The binder covers a patch of a bacterial plasmid pRiA4b Orf3-like domain-containing protein where two helical stretches lie beside several loops. The helix near the end of the target chain offers mostly nonpolar side chains, while the other helix and the loops present a tryptophan, acidic groups and exposed backbone.

The target sequence, which may be one domain of the protein, is: MKKIFQIQIALKGVKPKIWRRVLVPSDVLLSDLHEIIQISMGWSNAHLHQFVKNDIYYGVSSGDDWDDFEIEDYSKIKLSSFLKEEKDKFKYEYDFGDNWEHDIILEKILPIDDKTKYPVCLTGKMSCPPEDCGGVWGYSDMLEILKQPDHEEYESYIEWLGGEFDPKSFNKEVVNALFLNYFS

The starting design, a minibinder of 68 residues, is: QIRLTPEEKEEIIKALAGIFQITIKINNEIIRVFSGSSEIVRRAKFMKNQAANALVAGVEAVQNTPEQ

Here is the predicted structure of the unmutated complex.
């Protein structure tokens, strides 16, 4: 029977903690969960990704590469195969150069609400690190430089970011608008 | 002073999300096709960041508009 999972998507290695709380159908495919994570975090699906559970890697398989023979094809795997009871978790990894790692944690199992369009973001904290900022270390360096308007790299970062960057902002209505548009 | 119904707010926010997602799709394709040009790739990444800033600002402006 289809249920609703309340999950936390928690980015590792950055303080204060960057995280999102979303409601998703229990039978969502891992490929759709990938897009839910991208949208909830604020990324644009520009890099490779994988899921990790019990040291097994799941993702898109080419089927014929030595590097690919250790990755499981996730094309038919549902989220309910990975999460059975509260506190169950697995990992999501995005951008093998910047190495963004996340814990995906089952918080609650809820009955479906016919009046709600899923997925929905309930809440979250902190801005997502920008694409290609250099991972946890590059993000930390960027934030430090942004505190120093006369730093030689400051104007380059502002131009690249397209303006000011607030590392503490999060607006769930932005995420929910993107969910409605993408999954309609 | 401008006022919006909840329905008008929803429609404007949906339009902003749609524009953003199309802009991301176009610029991801530009990066893929022109991956050999560092200038084109840099410009496309800049355009994605600009689109994200515009989406956040637009949603906030709609949210802060008084309701009818």
């Amino acid at each position: 029977m289809k249920k609703i999972f309340q999950i936390q998507i928690a980015l590792k290695g950055v303080k204060p903690k960057i995280w999102r709380r979303v409601l998703v159908p229990s039978d969502v495919l891992l490929s759709d969960l990938h897009e839910i994570i991208q949208i909830s975090m604020g990324w644009s699906n520009a890099h490779l990704h994988q899921f990790v559970k019990n040291d097994i890697y799941y993702g898109v398989s080419s089927g014929d590469d030595w590097d690919d023979f250790e990755i499981e094809d996730y094309s038919k795997i549902k989220l309910s195969s990975f999460l059975k009871e509260e506190k169950d978790k697995f990992k999501y990894e995005y951008d093998f150069g910047d190495n963004w790692e996340h814990d995906i944690i089952l918080e609650k199992i809820l009955p479906i609400d016919d009046k709600t369009k899923y997925p929905v973001c309930l809440t979250g904290k902190m801005s997502c690190p920008p694409e290609d900022c250099g991972g946890v270390w590059g993000y930390s360096d960027m934030l430090e430089i942004l505190k120093q308007p006369d730093h030689e790299e400051y104007e380059s970062y502002i131009e690249w970011l397209g303006g000011e960057f607030d590392p503490k902002s999060f607006n769930k209505e932005v995420v929910n608008a993107l969910f409605l548009n993408y999954f309609s | 002073q401008i006022r919006l119904t909840p329905e008008e707010k929803e429609e404007i926010i949906k339009a902003l999300a749609g524009i953003f997602q199309i802009t991301i799709k176009i610029n991801n394709e530009i990066i893929r096709v022109f991956s050999g040009s560092s200038e084109i790739v840099r410009r496309a990444k800049f355009m994605k960041n600009q689109a994200a800033n515009a989406l956040v600002a637009g949603v906030e402006a709609v949210q802060n508009t008084p309701e009818q």

The binder meets this surface with two helices. Its first runs past the target's Ala177, Leu178 and Asn181 and on to the target's Ser44. Its second reaches the target's Asp132, the stretch from Glu159 to Gly162, and the region around Val174. All the structures here, and the direction of every change in binding, are computational predictions that no measurement has confirmed. Each design is made from and compared with the working design, meaning the best one so far.

The first design has valine in place of Ala17 and valine in place of Glu60. Ala17, on the binder's first helix, rests against the target's Ala177 and Leu178, while Glu60, on the second, only grazes the target's Asn171. The result is far less likely to bind, by the model, and the starting design stays. No reliable bound arrangement emerges, so there are no new contacts to inspect. A branched valine may crowd the alanine's space, but either mutation could be responsible.

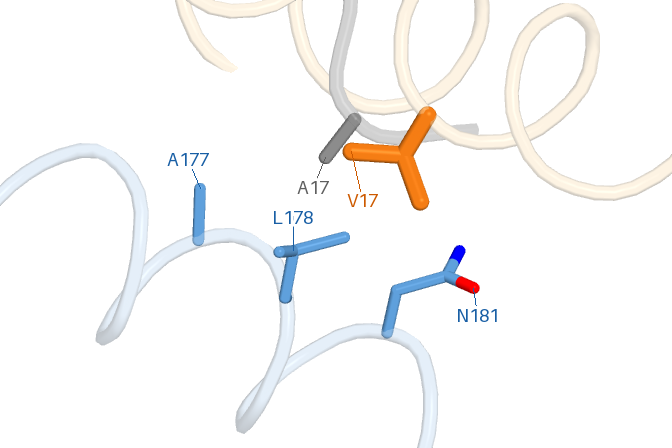
Valine in place of Ala17, with the old side chain in gray, the new one in orange and the target's Ala177, Leu178 and Asn181 in blue. Each close-up shows one of several predicted models, with close polar atoms joined by dashes; only those that persist from model to model count as bonds in the text.

Next comes valine in place of Lys14, a first-helix residue in faint contact with the target's Asn181. Predicted affinity increases, and this becomes the working design. Val14 lies against the target's Leu180 and Asn181, and the binder's Ile13 now meets the target's Ala177, although the binder's Gln21 loses its hydrogen bond to Asn181. A compact nonpolar side chain probably suits the neighboring leucine better than a long, charged one.

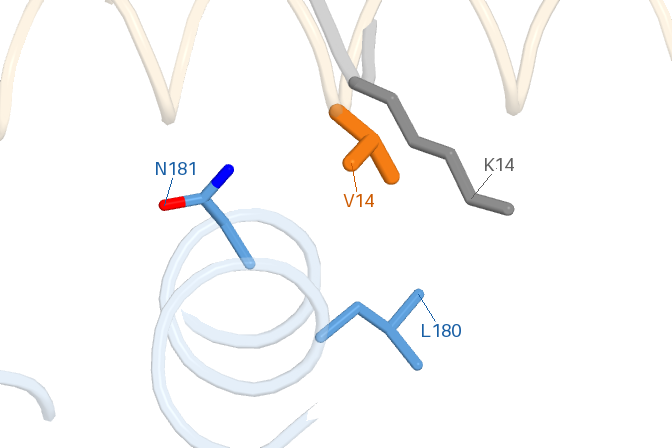
Valine in place of Lys14, beside the target's Leu180 and Asn181.

On the second helix, isoleucine goes in place of Phe46, whose ring leans on the target's Glu159. This mutation is predicted to boost binding greatly and is carried forward. Ile46 touches both Glu159 and Trp160 of the target. Nearby, the binder's Arg42 gains a salt bridge to Glu159, and its Asn49 settles against the target's Leu161. The smaller side chain may let this whole section of helix seat more closely.

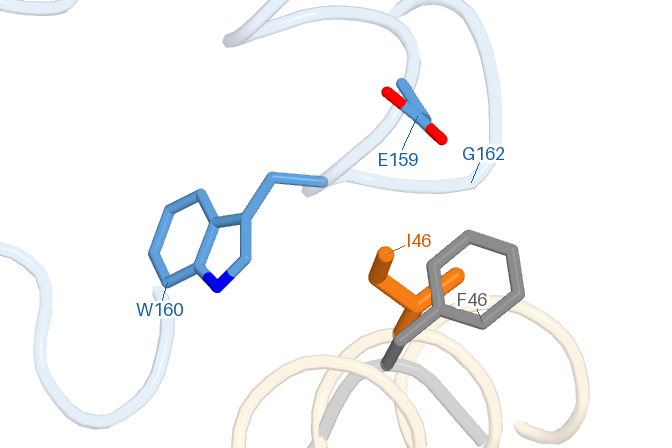
Isoleucine in place of Phe46, with the target's Glu159, Trp160 and Gly162.

One turn along, a design puts lysine in place of Gln50, which brushes the target's Gly162. Predicted affinity is about the same, so the working design keeps glutamine. The lysine makes fuller contact with Gly162, but glycine offers no charged partner and little surface to bury, which may be why the contact adds nothing evident.

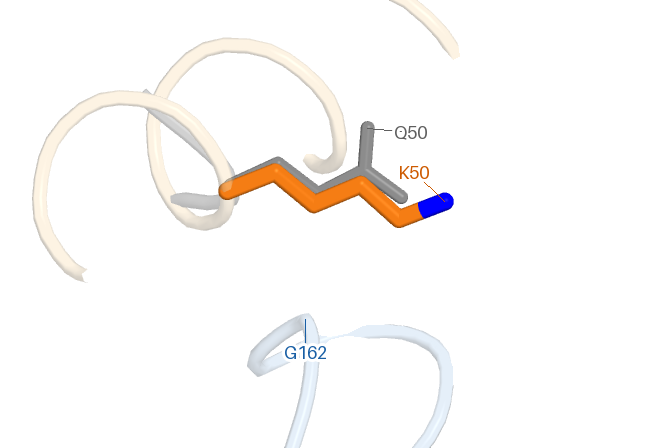
Lysine in place of Gln50, near the target's Gly162.

Another design has glutamine in place of Ile46, the binder residue lying against the target's Glu159 and Trp160. It is a poorer predicted binder, and isoleucine stays. The glutamine still touches Glu159 and even hydrogen-bonds to its backbone, but it loses Trp160. Of phenylalanine, isoleucine and glutamine, only isoleucine engages that tryptophan, suggesting that nonpolar contact with it is worth more here than an added hydrogen bond.

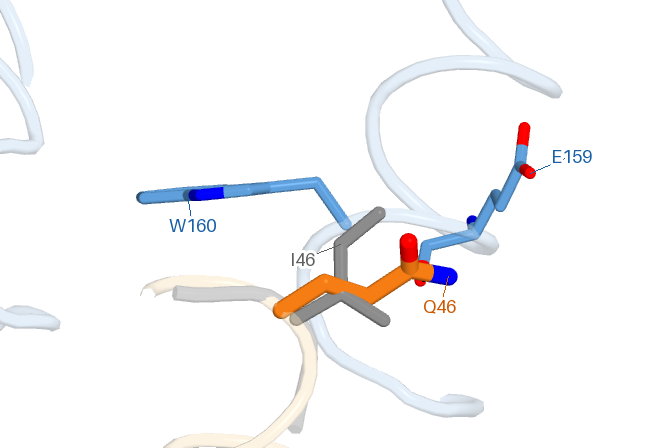
Glutamine in place of Ile46, with the target's Glu159 and Trp160.

Serine in place of Ala17 is then paired with glutamate in place of Arg42. In the working design, the alanine sits against the target's Ala177, Leu178 and Asn181, and the arginine forms a salt bridge with the target's Glu159. Predicted affinity decreases sharply, and neither mutation is kept. Ser17 hydrogen-bonds to Asn181 and the backbone of Ala177, and Glu42 to the target's Trp160, but the binder's Glu10 and Val14 both come away from the target's Leu180. Burying a hydroxyl could be costly, as could placing a negative charge near Glu159, and this design cannot separate the two.

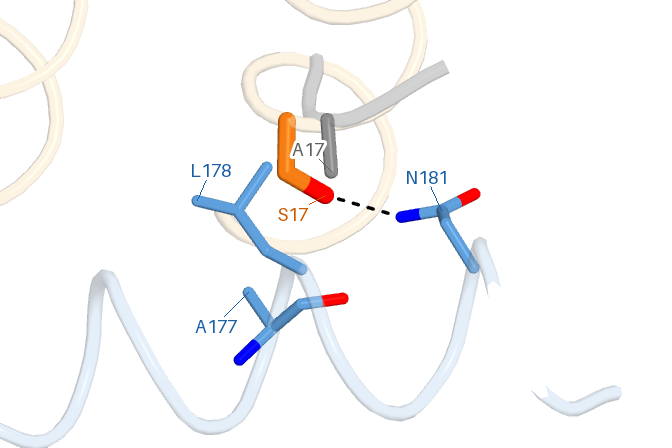
Serine in place of Ala17, among the target's Ala177, Leu178 and Asn181.

Within the first helix, leucine in place of Glu10 accompanies phenylalanine in place of Ala17. Glu10 lies along the target's Leu180, and Ala17 faces the target's Ala177, Leu178 and Asn181. The pair is predicted to diminish binding severely and is dropped. The model cannot place this binder with any certainty. An aromatic ring may be too large for a site that holds a methyl group, though the leucine's part is unknown.

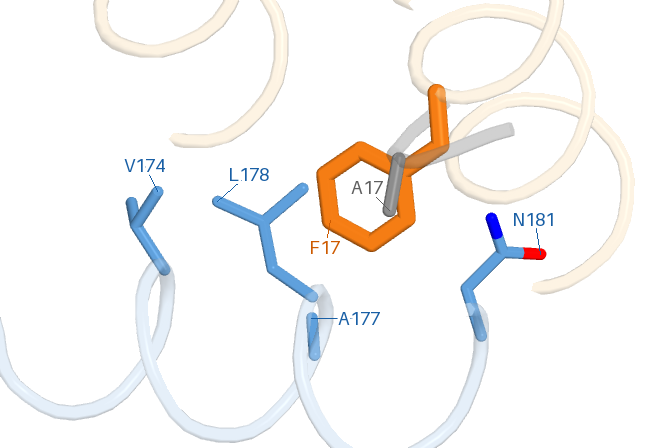
Phenylalanine in place of Ala17, with the target's Val174, Ala177, Leu178 and Asn181.

The following design carries isoleucine in place of Ala17 and asparagine in place of Gly18. The alanine has the same target neighbors as before, and the glycine just reaches the target's Asn181. This is a much poorer predicted binder, so the working design stands. Ile17 touches the target's Leu178 and Asn181 but not Ala177, and the binder's Glu10, Ile13 and Val14 lose contacts with the same target helix. Gains along the binder's second helix, including a salt bridge from Lys48 to the target's Asp132, do not compensate. Added bulk at either position may lift the start of the first helix away.

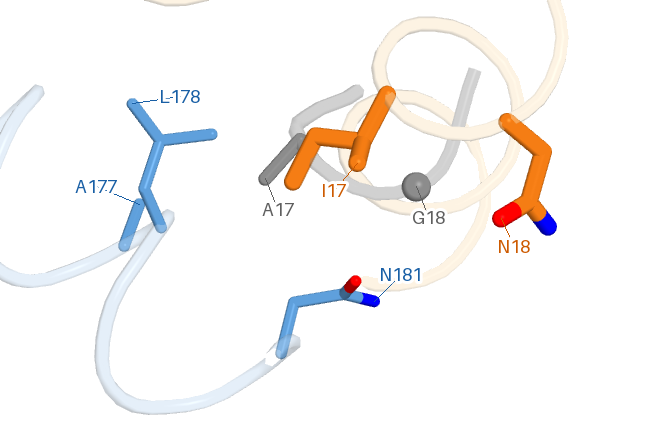
Isoleucine in place of Ala17 and asparagine in place of Gly18, with the target's Ala177, Leu178 and Asn181.

A single mutation then puts leucine in place of Gly18, at the edge of contact with the target's Asn181. By the model, the design is far less likely to bind, and glycine is retained. The leucine itself hardly engages Asn181, yet the binder's Glu10 and Val14 lose the target's Leu180, and its Ile13 loses the target's Ala177. The helices may need the clearance that glycine leaves, so a position can matter even when it makes little contact.

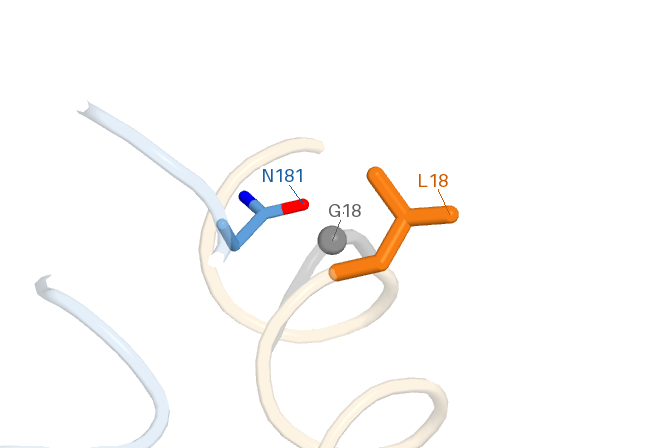
Leucine in place of Gly18, beside the target's Asn181.

Back on the second helix, aspartate goes in place of Asn49, which hydrogen-bonds to the backbone of the target's Trp160 and rests on its Leu161. Predicted affinity decreases steeply, so asparagine remains. The aspartate only skims those residues, and several first-helix contacts also disappear. The two side chains are nearly the same shape, but asparagine can donate a hydrogen bond to a backbone carbonyl and charged aspartate cannot. Losing that donor while bringing a charge into the interface is the likely cost.

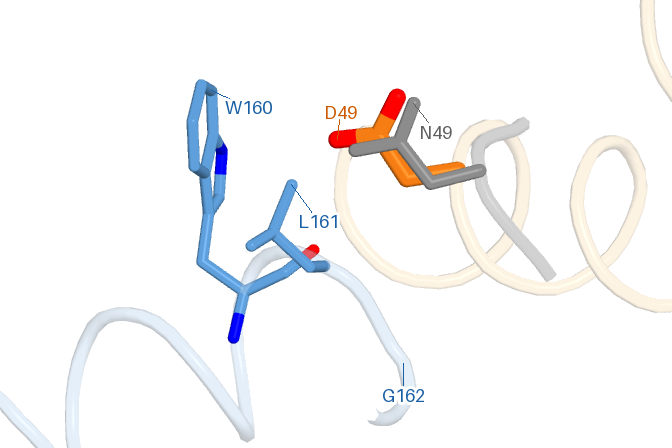
Aspartate in place of Asn49, with the target's Trp160, Leu161 and Gly162.

The next design combines tyrosine in place of Phe20 with leucine in place of Gln21. Both original residues, on the first helix, contact the target's Leu178. The combination is a better predicted binder, and both mutations enter the working design. Tyr20 keeps the contact with Leu178, while Leu21 spreads across the target's Leu178, Asn181 and Tyr182. Broader nonpolar coverage is a plausible explanation, but neither mutation is tested alone, so the credit belongs to the pair.

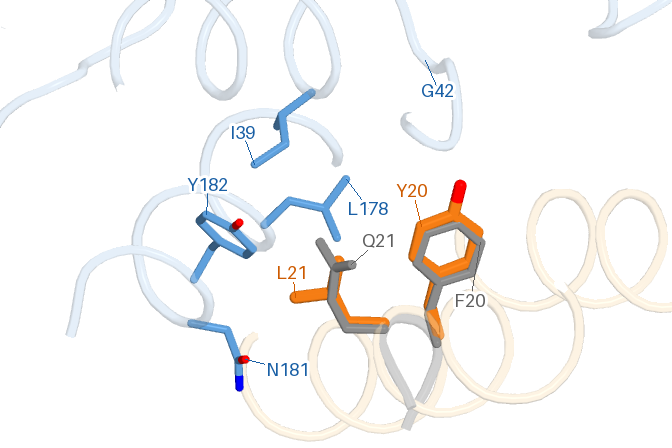
Tyrosine in place of Phe20 and leucine in place of Gln21, with the target's Ile39, Gly42, Leu178, Asn181 and Tyr182.

Toward the end of the second helix, serine goes in place of Gln63, which hydrogen-bonds to the target's Asn171 and lies against its Glu173. The design is about as likely to bind as before, by the model, and is not adopted. Serine gives up those contacts for a hydrogen bond to Glu173, apparently an even exchange.

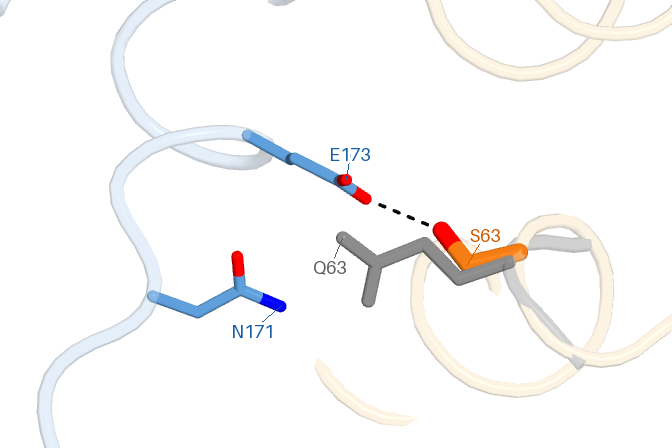
Serine in place of Gln63, near the target's Asn171 and Glu173.

Tyrosine in place of Lys45 changes a second-helix residue that forms a salt bridge with the target's Asp132. Predicted affinity holds roughly steady, and lysine stays. The tyrosine hydrogen-bonds to Asp132 and lies against both it and the target's Trp160, while the binder's Asn28 and Arg42 pick up further contacts. These gains may simply offset the lost charge pairing.

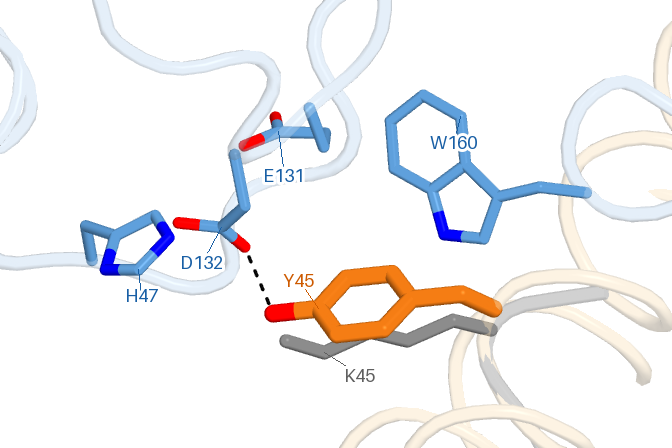
Tyrosine in place of Lys45, with the target's His47, Glu131, Asp132 and Trp160.

In the same region, a design has tryptophan in place of Arg42 and arginine in place of Lys45. Arg42 hydrogen-bonds to the target's Ser156 and pairs with its Glu159, while Lys45 pairs with its Asp132. Together the mutations are predicted to diminish binding greatly, and both are discarded. The binder shifts on the target, and neither new side chain finds a lasting partner. Even the binder's distant Glu10 and Gln63 lose interactions. The bulkier groups may not fit together in the original arrangement, though the blame cannot be assigned to either.

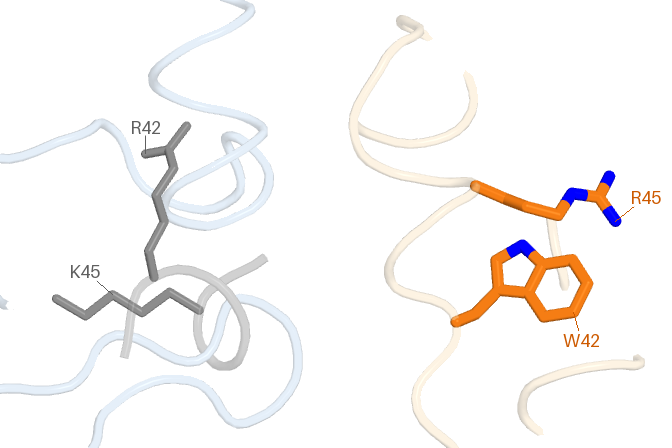
Tryptophan in place of Arg42 and arginine in place of Lys45, with the old binder laid onto the new pose and no target residue near enough to draw.

Leucine in place of Arg42 is tried alone, again replacing the partner of the target's Ser156 and Glu159. Predicted binding is essentially unchanged, and the working design keeps arginine. Leu42 makes only glancing contact with the target's Trp160. The salt bridge therefore seems dispensable, perhaps because water competes well for exposed charges. Its loss alone is unlikely to explain the designs that carry glutamate or tryptophan here.

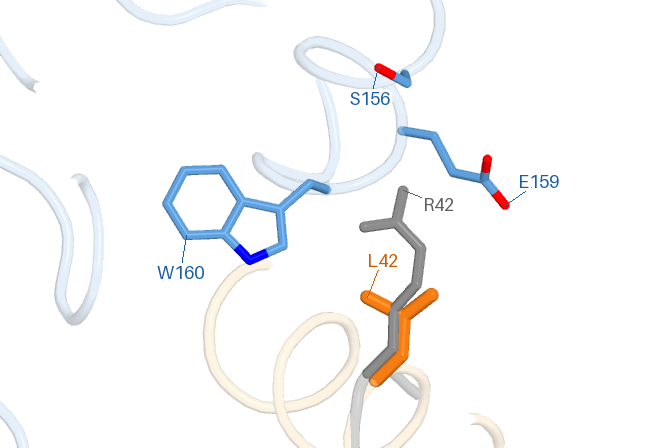
Leucine in place of Arg42, with the target's Ser156, Glu159 and Trp160.

On the first helix, threonine goes in place of Ile13, which rests on the target's Ala177. The design is neither a clearly better nor a clearly poorer predicted binder, so isoleucine stays. The smaller threonine scarcely reaches Ala177, suggesting that this contact contributes little by itself.

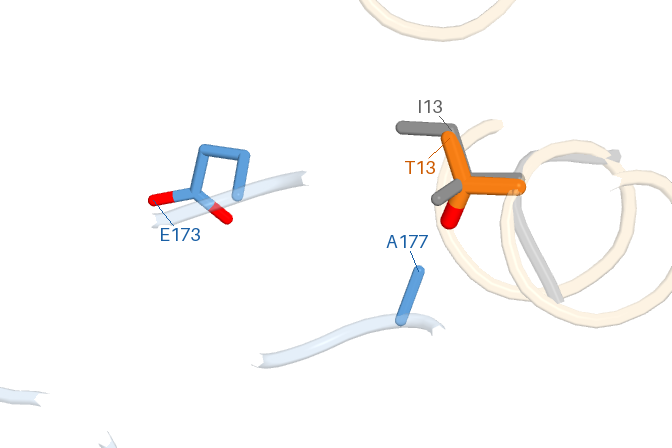
Threonine in place of Ile13, near the target's Glu173 and Ala177.

The best design of the series thus has valine in place of Lys14, tyrosine in place of Phe20, leucine in place of Gln21 and isoleucine in place of Phe46. It is a far better predicted binder than the starting design, and its interface is modelled with confidence.

Its sequence is: QIRLTPEEKEEIIVALAGIYLITIKINNEIIRVFSGSSEIVRRAKIMKNQAANALVAGVEAVQNTPEQ

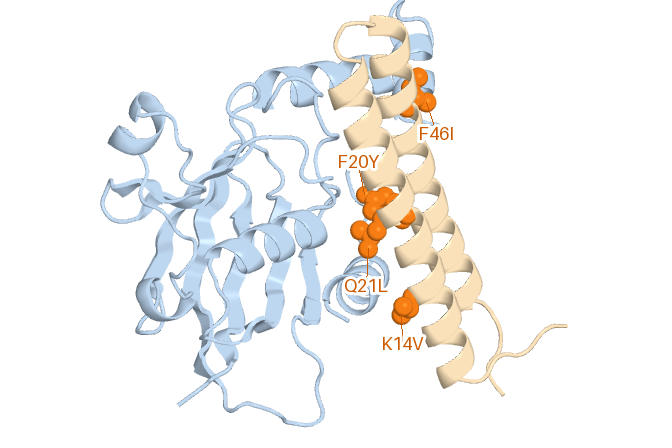
The whole final complex, with the target in pale blue, the binder in pale orange and the side chains that differ from the start as orange spheres.

Along the binder's first helix, the predictions favor a close, largely nonpolar fit to the target's helix from Ala177 to Tyr182. That means a compact hydrophobic residue at position 14, an aromatic ring at 20 together with leucine at 21, and very small residues at 17 and 18. Leucine at 18 is strongly disfavored, as is every design that replaces Ala17, although each of the latter carries a second mutation.

Along the second helix, they favor isoleucine at 46 against the target's Trp160 and a neutral asparagine at 49 bonded to that tryptophan's backbone. Binder positions 13, 42, 45, 50 and 63 each tolerate a substitution without predicted gain, while the contacts of the binder's Ile24, Asn28, Lys48, Asn53, Leu55 and Val59 go untested. By the model, the things to avoid are bulk around positions 17 and 18, phenylalanine or glutamine at 46, a negative charge at 49, and tryptophan at 42 combined with arginine at 45.